Scientist: The target is a GIY-YIG nuclease family protein from Ramlibacter sp. WS9: MASVTPYWLYLLECEGGVYYAGIALDVEQRFFQHVFGLGAKFTRSRPPLRVLAAREYLSKGDALRAELRLKALPRSSKLGFFEVEAKTRLA

The starting binder is a nanobody: QVQLQESGGGLVQPGGSLRLSCAASGSSISGFDVGWYRQAPGKQRELVAAIRIDGSAQYADSVKGRFTISRDNAKNTVYLQMNSLKPEDTAVYYCTALVVSTLRVYWGQGTQVTVSS

Backbone model:
Amino acid sequence: MASVTPYWLYLLECEGGVYYAGIALDVEQRFFQHVFGLGAKFTRSRPPLRVLAAREYLSKGDALRAELRLKALPRSSKLGFFEVEAKTRLA
Amino acid sequence: QVQLQESGGGLVQPGGSLRLSCAASGSSISGFDVGWYRQAPGKQRELVAAIRIDGSAQYADSVKGRFTISRDNAKNTVYLQMNSLKPEDTAVYYCTALVVSTLRVYWGQGTQVTVSS
């Protein structure tokens, strides 16, 4: 039987005020790769500045569904997506 | 707030050496992953080298064997020793710190390295 592995949805602030969303098993390691990963193409023109928010999901599928919802939101609403879920998770 | 100050740049002939320093203030580098980026005129920034909190280092292929990154936590400073310099190494070099506890990135103002005869 396959086990379920938790995944994180995260939101980055990048240079120029641009947001980037992704999912990862380990946000710290993924962010390191964005900042210092050799050959990281996406962040070469818009280097990341910080992780604005992250939220754990029970599975990759759950994280992917959440990523789709997040990407459909206007920029002004993206951080608010995490405020409810991030507070719930961190509390 | 974390501040990073680069120094050690200058003009050097091909085959020469320079050591860049990145002195941090506002927090101890013992909690930082630190790297060096460079940007030549008209080109995108590229990572040169990075050193983790645990001291493990990684390098761009173009500088492996010639450059060495190191950290001195007691002096709150990261170094880039650049040997066998080539004209292609000419760029502004930026120190970059990832503060692991907050996942925030800080950049220095840069120091010019010019390799020319």

How does it sit?

Colleague: It covers a target helix bearing Phe31, Phe32, Val35 and Phe36, using its three CDR loops and some framework. Numbered sequentially, the binder's Leu103 and Val105 form backbone hydrogen bonds with Val51 and Leu49 on a target strand. All structures and outcomes here are computed, not measured.

Scientist: Tell me whether Gln58→Ile + Arg104→Thr, in CDR2 and CDR3, gains or loses affinity.

Colleague: It gains predicted affinity and becomes the current lead. Position 58 keeps target Phe32 and trades a hydrogen bond to Phe36's backbone for nonpolar contact with Leu38. Thr104 removes a positive charge beside target Arg50, and binder Tyr37 now meets Phe36. Either mutation could be responsible.

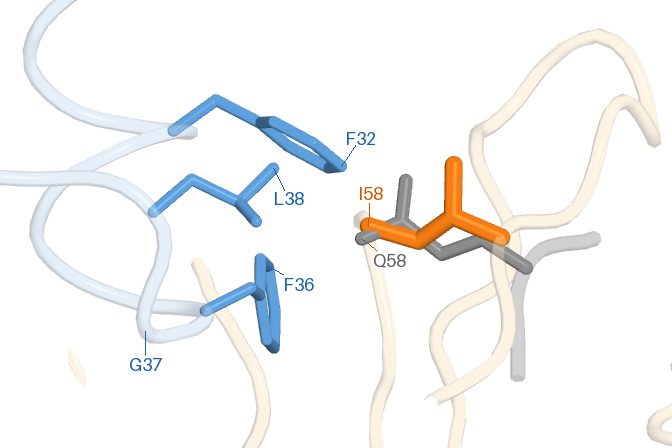
Gln58→Ile, old side chain gray and new orange, with target Phe32, Phe36 and Leu38 in blue. Throughout, dashed lines are the polar contacts of just the one model drawn; the text goes by what most predictions agree on, which may be fewer bonds.

Scientist: How would you classify Leu103→Ile, in CDR3?

Colleague: Strongly detrimental, by prediction. Leucine lies against target Glu28, Phe31 and Val51, whereas isoleucine yields no reliable pose. Branching nearer the backbone may disturb the strand pairing.

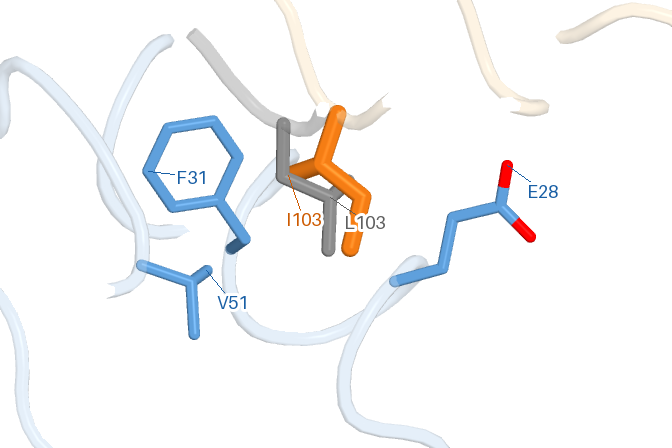
Leu103→Ile with target Glu28, Phe31 and Val51.

Scientist: Does Arg52→Leu, in CDR2, lose affinity?

Colleague: Yes, a large loss is predicted. Arginine rests on target Phe32, and with leucine the placement becomes uncertain. Its long reach and flat, charged tip may suit that aromatic ring.

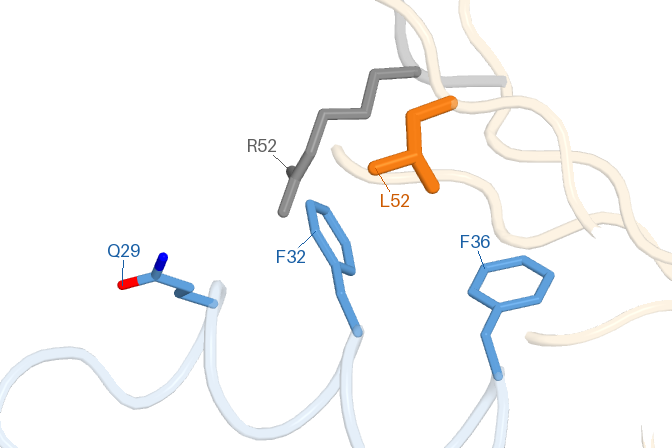
Arg52→Leu with target Gln29, Phe32 and Phe36.

Scientist: Does Val100→Thr, in CDR3, gain or lose?

Colleague: Neither; predicted affinity is about the same, so valine stays. Both side chains only graze target Glu28, which probably leaves the hydroxyl little to do.

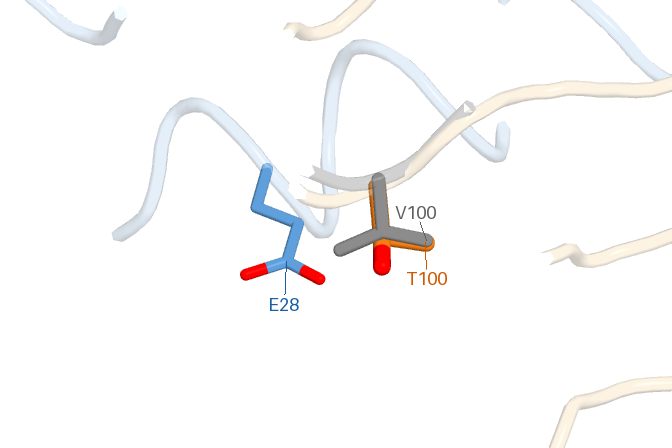
Val100→Thr with target Glu28.

Scientist: Is Arg52→Pro + Val100→Pro + Leu103→Asp enhancing, neutral or detrimental?

Colleague: It is modelled as severely detrimental, with no dependable complex. Aspartate brings charge to where leucine met target Phe31 and acidic Glu28, and the prolines may distort their loops. The blame cannot be divided.

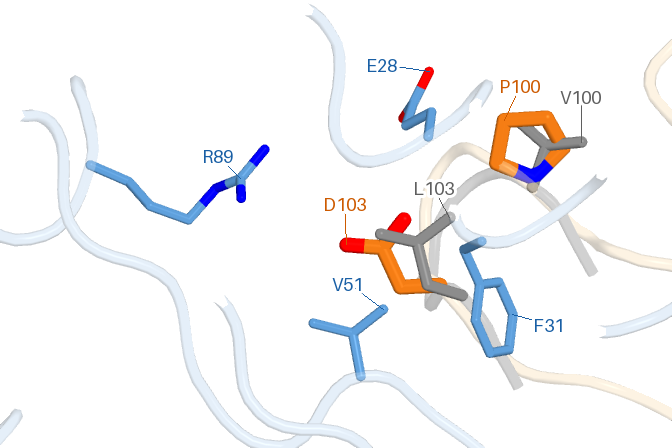
Leu103→Asp and Val100→Pro with target Glu28, Phe31 and Val51.

Scientist: Does Asp33→Leu, in CDR1, lose affinity?

Colleague: Yes, predicted affinity falls. Aspartate touches target Phe32 and Phe36, while leucine meets Phe36 and Leu38 in a different pose. A greasy side chain here may encourage a poorer arrangement.

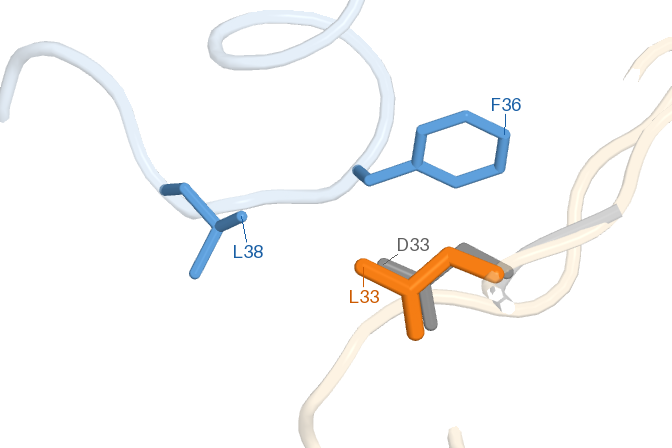
Asp33→Leu with target Phe36 and Leu38, the old binder laid onto the new pose.

Scientist: Tell me whether Val34→Lys + Thr96→Glu, in CDR1 and CDR3, gains or loses.

Colleague: It loses heavily in the predictions and finds no convincing pose. Thr96 sits against target Phe36 and Val34 brushes it, so long, charged replacements plausibly suit that ring poorly.

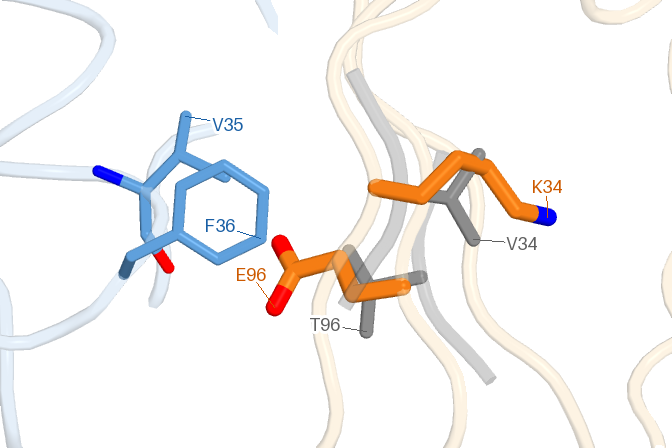
Thr96→Glu and Val34→Lys with target Val35 and Phe36.

Scientist: Classify Arg52→Tyr + Leu98→Pro + Thr104→Lys.

Colleague: Very detrimental to computed affinity, with the placement unresolved. Leu98, in CDR3, spans target Phe31, Phe32, Val35 and Phe36. Proline could sacrifice that coverage and bend the loop, though the other mutations may contribute.

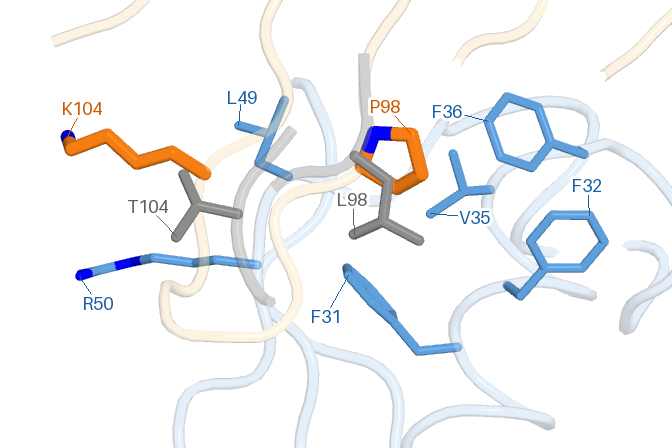
Leu98→Pro and Thr104→Lys, laid onto the earlier pose, with target Phe31, Phe32, Phe36 and Arg50.

Scientist: Does Ala50→Trp + Ile58→Tyr + Val100→Arg lose affinity?

Colleague: Yes, a loss is expected. Trp50, in CDR2, still meets target Phe36, but Tyr58 gives up Phe32 and Leu38, and Arg100 only skims the target. Binder Asp33 and Arg52 also lose Phe32, and Thr96 loses Phe36. Added bulk may hold the helix away.

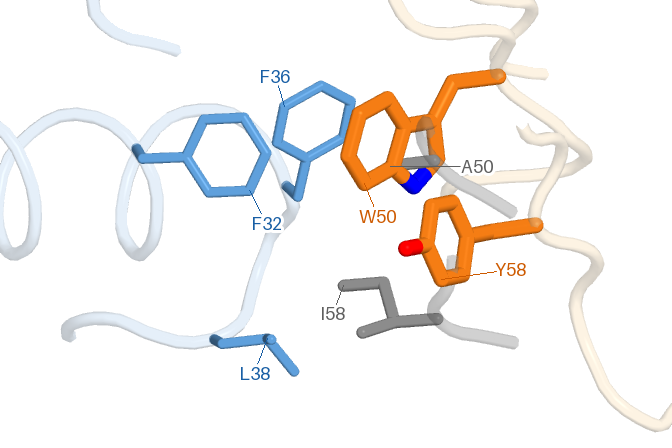
Ala50→Trp and Ile58→Tyr with target Phe32, Phe36 and Leu38.

Scientist: Does Asp33→His gain or lose?

Colleague: It gains modelled affinity, and this candidate becomes the current lead. Histidine keeps target Phe32 and Phe36 and adds a hydrogen bond to Glu28. A polar ring seems well matched to aromatic neighbors beside an acid.

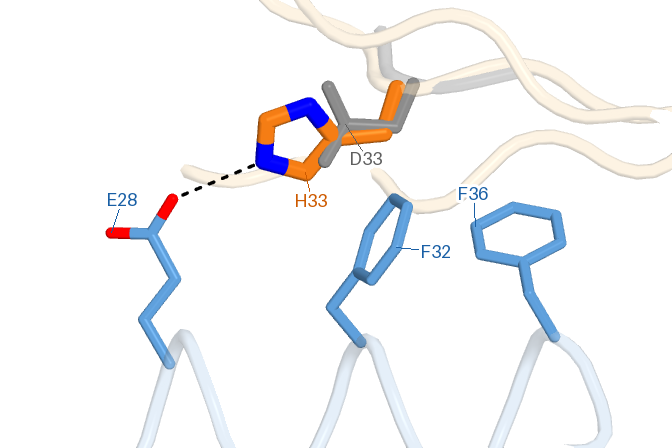
Asp33→His with target Glu28, Phe32 and Phe36.

Scientist: How would you classify His33→Val + Leu98→Ile?

Colleague: As strongly detrimental in the predictions, without a trustworthy pose. Valine cannot make histidine's hydrogen bond to target Glu28, and isoleucine reshapes a side chain facing the helix. This candidate alone cannot separate them.

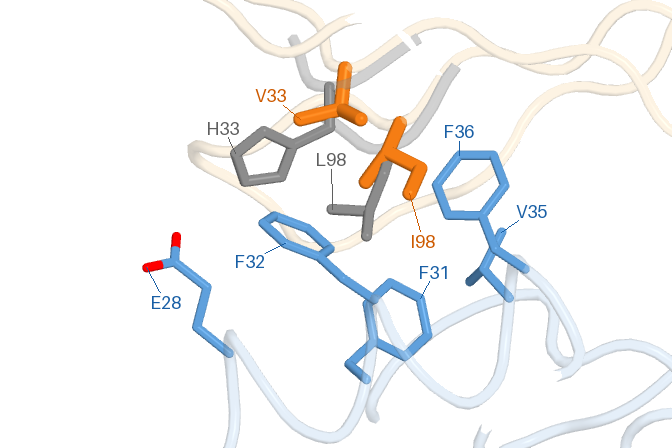
Leu98→Ile and His33→Val with target Glu28, Phe31, Phe32 and Phe36.

Scientist: Does Thr96→Val + Leu98→Ile + Leu103→Met lose affinity?

Colleague: No, it is predicted to gain, and becomes the current lead. Val96 offers target Phe36 a methyl in place of a hydroxyl, and Ile98 keeps leucine's contacts. Met103 preserves the strand pairing and also reaches target Val27, while binder Ala50 picks up Phe32. No single mutation earns the credit, but Ile98 being tolerated here points to Val33 in the previous loss.

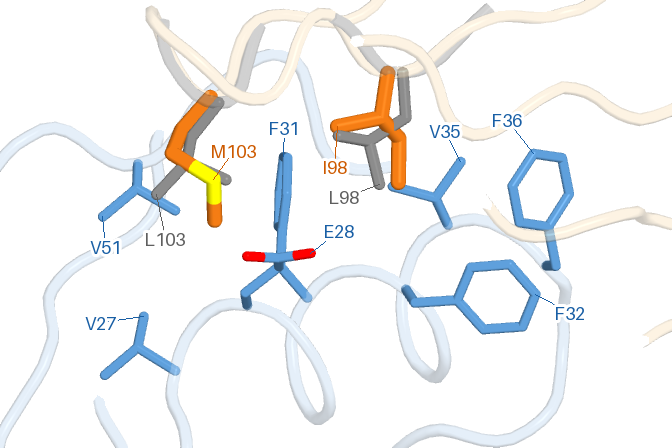
Leu103→Met and Leu98→Ile with target Val27, Phe31, Phe36 and Val51.

Scientist: Tell me whether Val96→Leu + Thr104→Phe gains or loses.

Colleague: It loses predicted affinity. Position 96 still touches target Phe36, and 104 still touches target Arg50. Crowding is possible, but the contacts don't explain the drop.

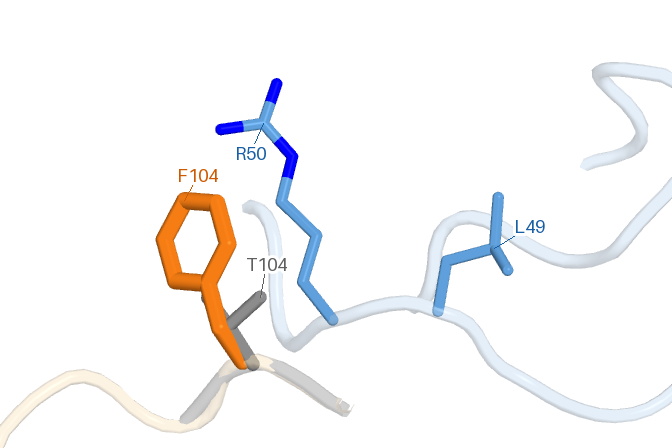
Thr104→Phe with target Leu49 and Arg50.

Scientist: Is Thr104→Asp enhancing, neutral or detrimental?

Colleague: Sharply detrimental, as computed. Threonine rests against target Arg50, and aspartate forms a salt bridge with it. That looks favorable, so the contacts leave this loss unexplained.

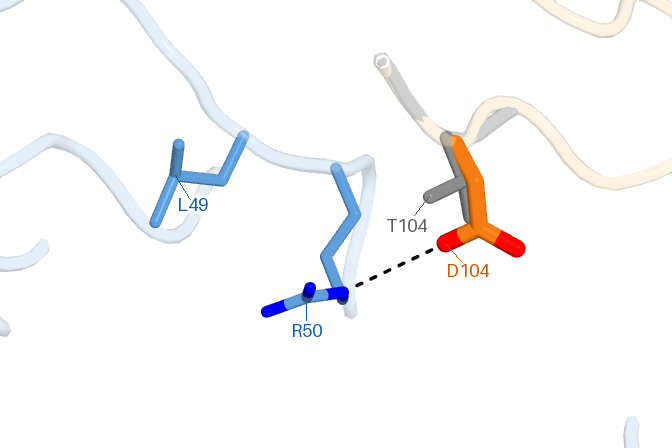
Thr104→Asp with target Leu49 and Arg50.

Scientist: Does Thr104→Arg lose affinity?

Colleague: No, predicted affinity is roughly preserved, and threonine stays. Arginine also lies along target Arg50, despite their like charges. That hints that Ile58 drove the first candidate's gain, although the binder has since changed.

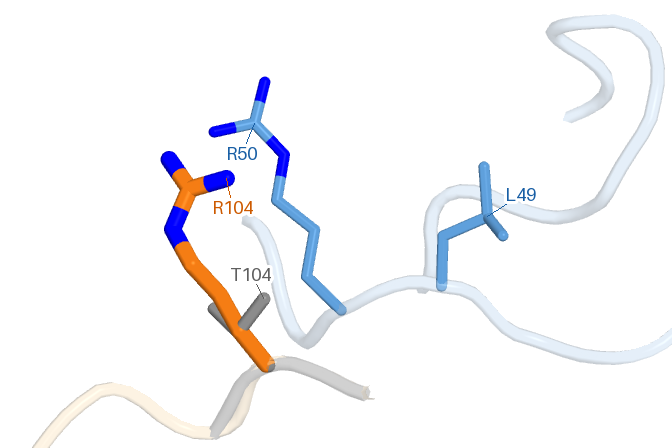
Thr104→Arg with target Leu49 and Arg50.

Scientist: Classify Ala50→Thr + Arg52→Tyr + Thr104→Asp.

Colleague: Highly detrimental by prediction, and no clear pose emerges. It enlarges Ala50 beside target Phe32 and Phe36, and removes Arg52, which hydrogen-bonds to target Gln29. Asp104 was already damaging alone, so the others' share is unknown.

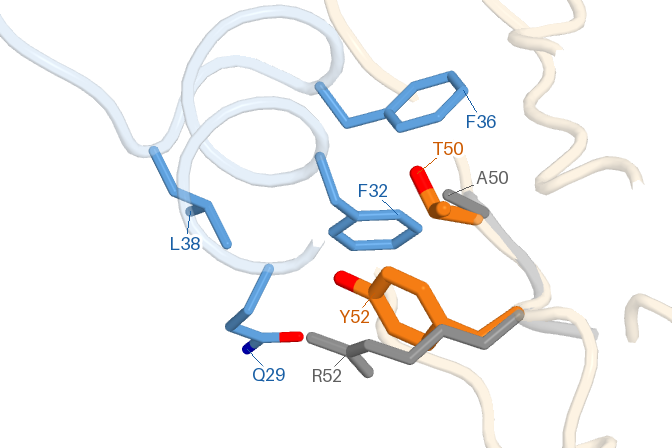
Arg52→Tyr and Ala50→Thr, laid onto the earlier pose, with target Gln29, Phe32 and Phe36.

Scientist: Does Ala50→Pro + Val96→Gly lose affinity?

Colleague: Yes, the expected loss is large, and the binder cannot be placed reliably. Both original residues touch target Phe36. Glycine may leave a gap there, and proline may strain the backbone.

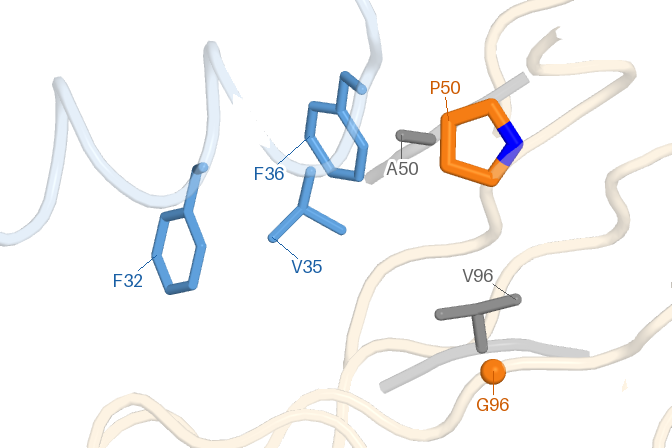
Ala50→Pro and Val96→Gly with target Phe32, Val35 and Phe36.

Scientist: Does Val34→Leu + Gly35→Ser + Arg52→Lys gain or lose?

Colleague: It loses a great deal of modelled affinity, with no settled pose. The CDR1 residues, which only brushed target Phe36, both grow. Lysine keeps arginine's charge but may not reproduce its contacts with target Gln29 and Phe32. Any of these could matter.

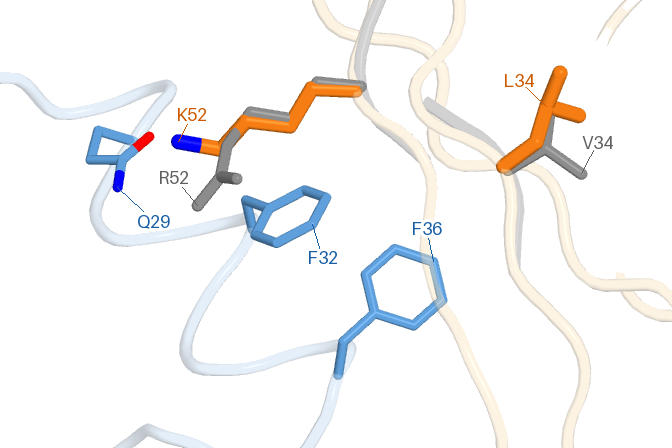
Arg52→Lys and Val34→Leu, laid onto the earlier pose, with target Gln29, Phe32 and Phe36.

Scientist: How would you classify Ala50→Pro + Arg52→Lys + Ile98→Pro?

Colleague: Severely detrimental in the predictions, leaving no credible complex. All three original residues touch target Phe32, so its surroundings are probably disrupted from several sides.

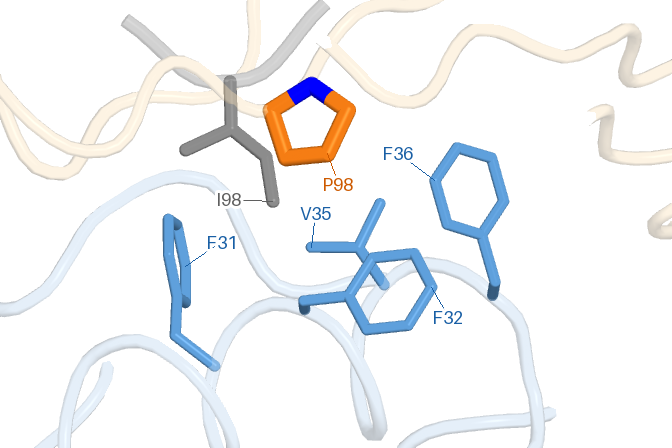
Ile98→Pro with target Phe31, Phe32, Val35 and Phe36.

Scientist: Which design is best overall?

Colleague: The one carrying Asp33→His + Gln58→Ile + Thr96→Val + Leu98→Ile + Leu103→Met + Arg104→Thr. It is predicted to be far better than the start, with a confidently modelled interface. Its sequence is: QVQLQESGGGLVQPGGSLRLSCAASGSSISGFHVGWYRQAPGKQRELVAAIRIDGSAIYADSVKGRFTISRDNAKNTVYLQMNSLKPEDTAVYYCVAIVVSTMTVYWGQGTQVTVSS

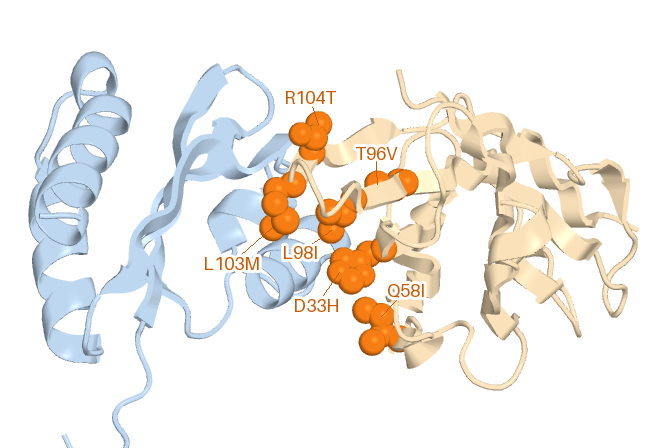
The final complex, target pale blue and binder pale orange, with side chains that differ from the start as orange spheres.

Scientist: What does this target want from a binder?

Colleague: The predictions favor moderately sized nonpolar side chains around its helix's Phe31, Phe32, Val35 and Phe36. The binder supplies Leu47, Ile58, Val96 and Ile98, with a small Ala50. Its Met103 and Val105 cover Phe31 while pairing with the target strand.

Around that patch, they favor polar partners: binder His33 for target Glu28, and Arg52 for Gln29, both also touching Phe32. Framework Tyr37 bonds to the target backbone and Arg45 bridges to target Glu15, though neither was varied. Binder position 100 accepts valine or threonine, and 104 threonine or arginine.

They disfavor leucine at binder positions 33 and 52, isoleucine at 103, and aspartate at 104, however attractive its salt bridge looks. Prolines, large aromatics and new charges against the helix also fare poorly, though that evidence comes only from combined mutations.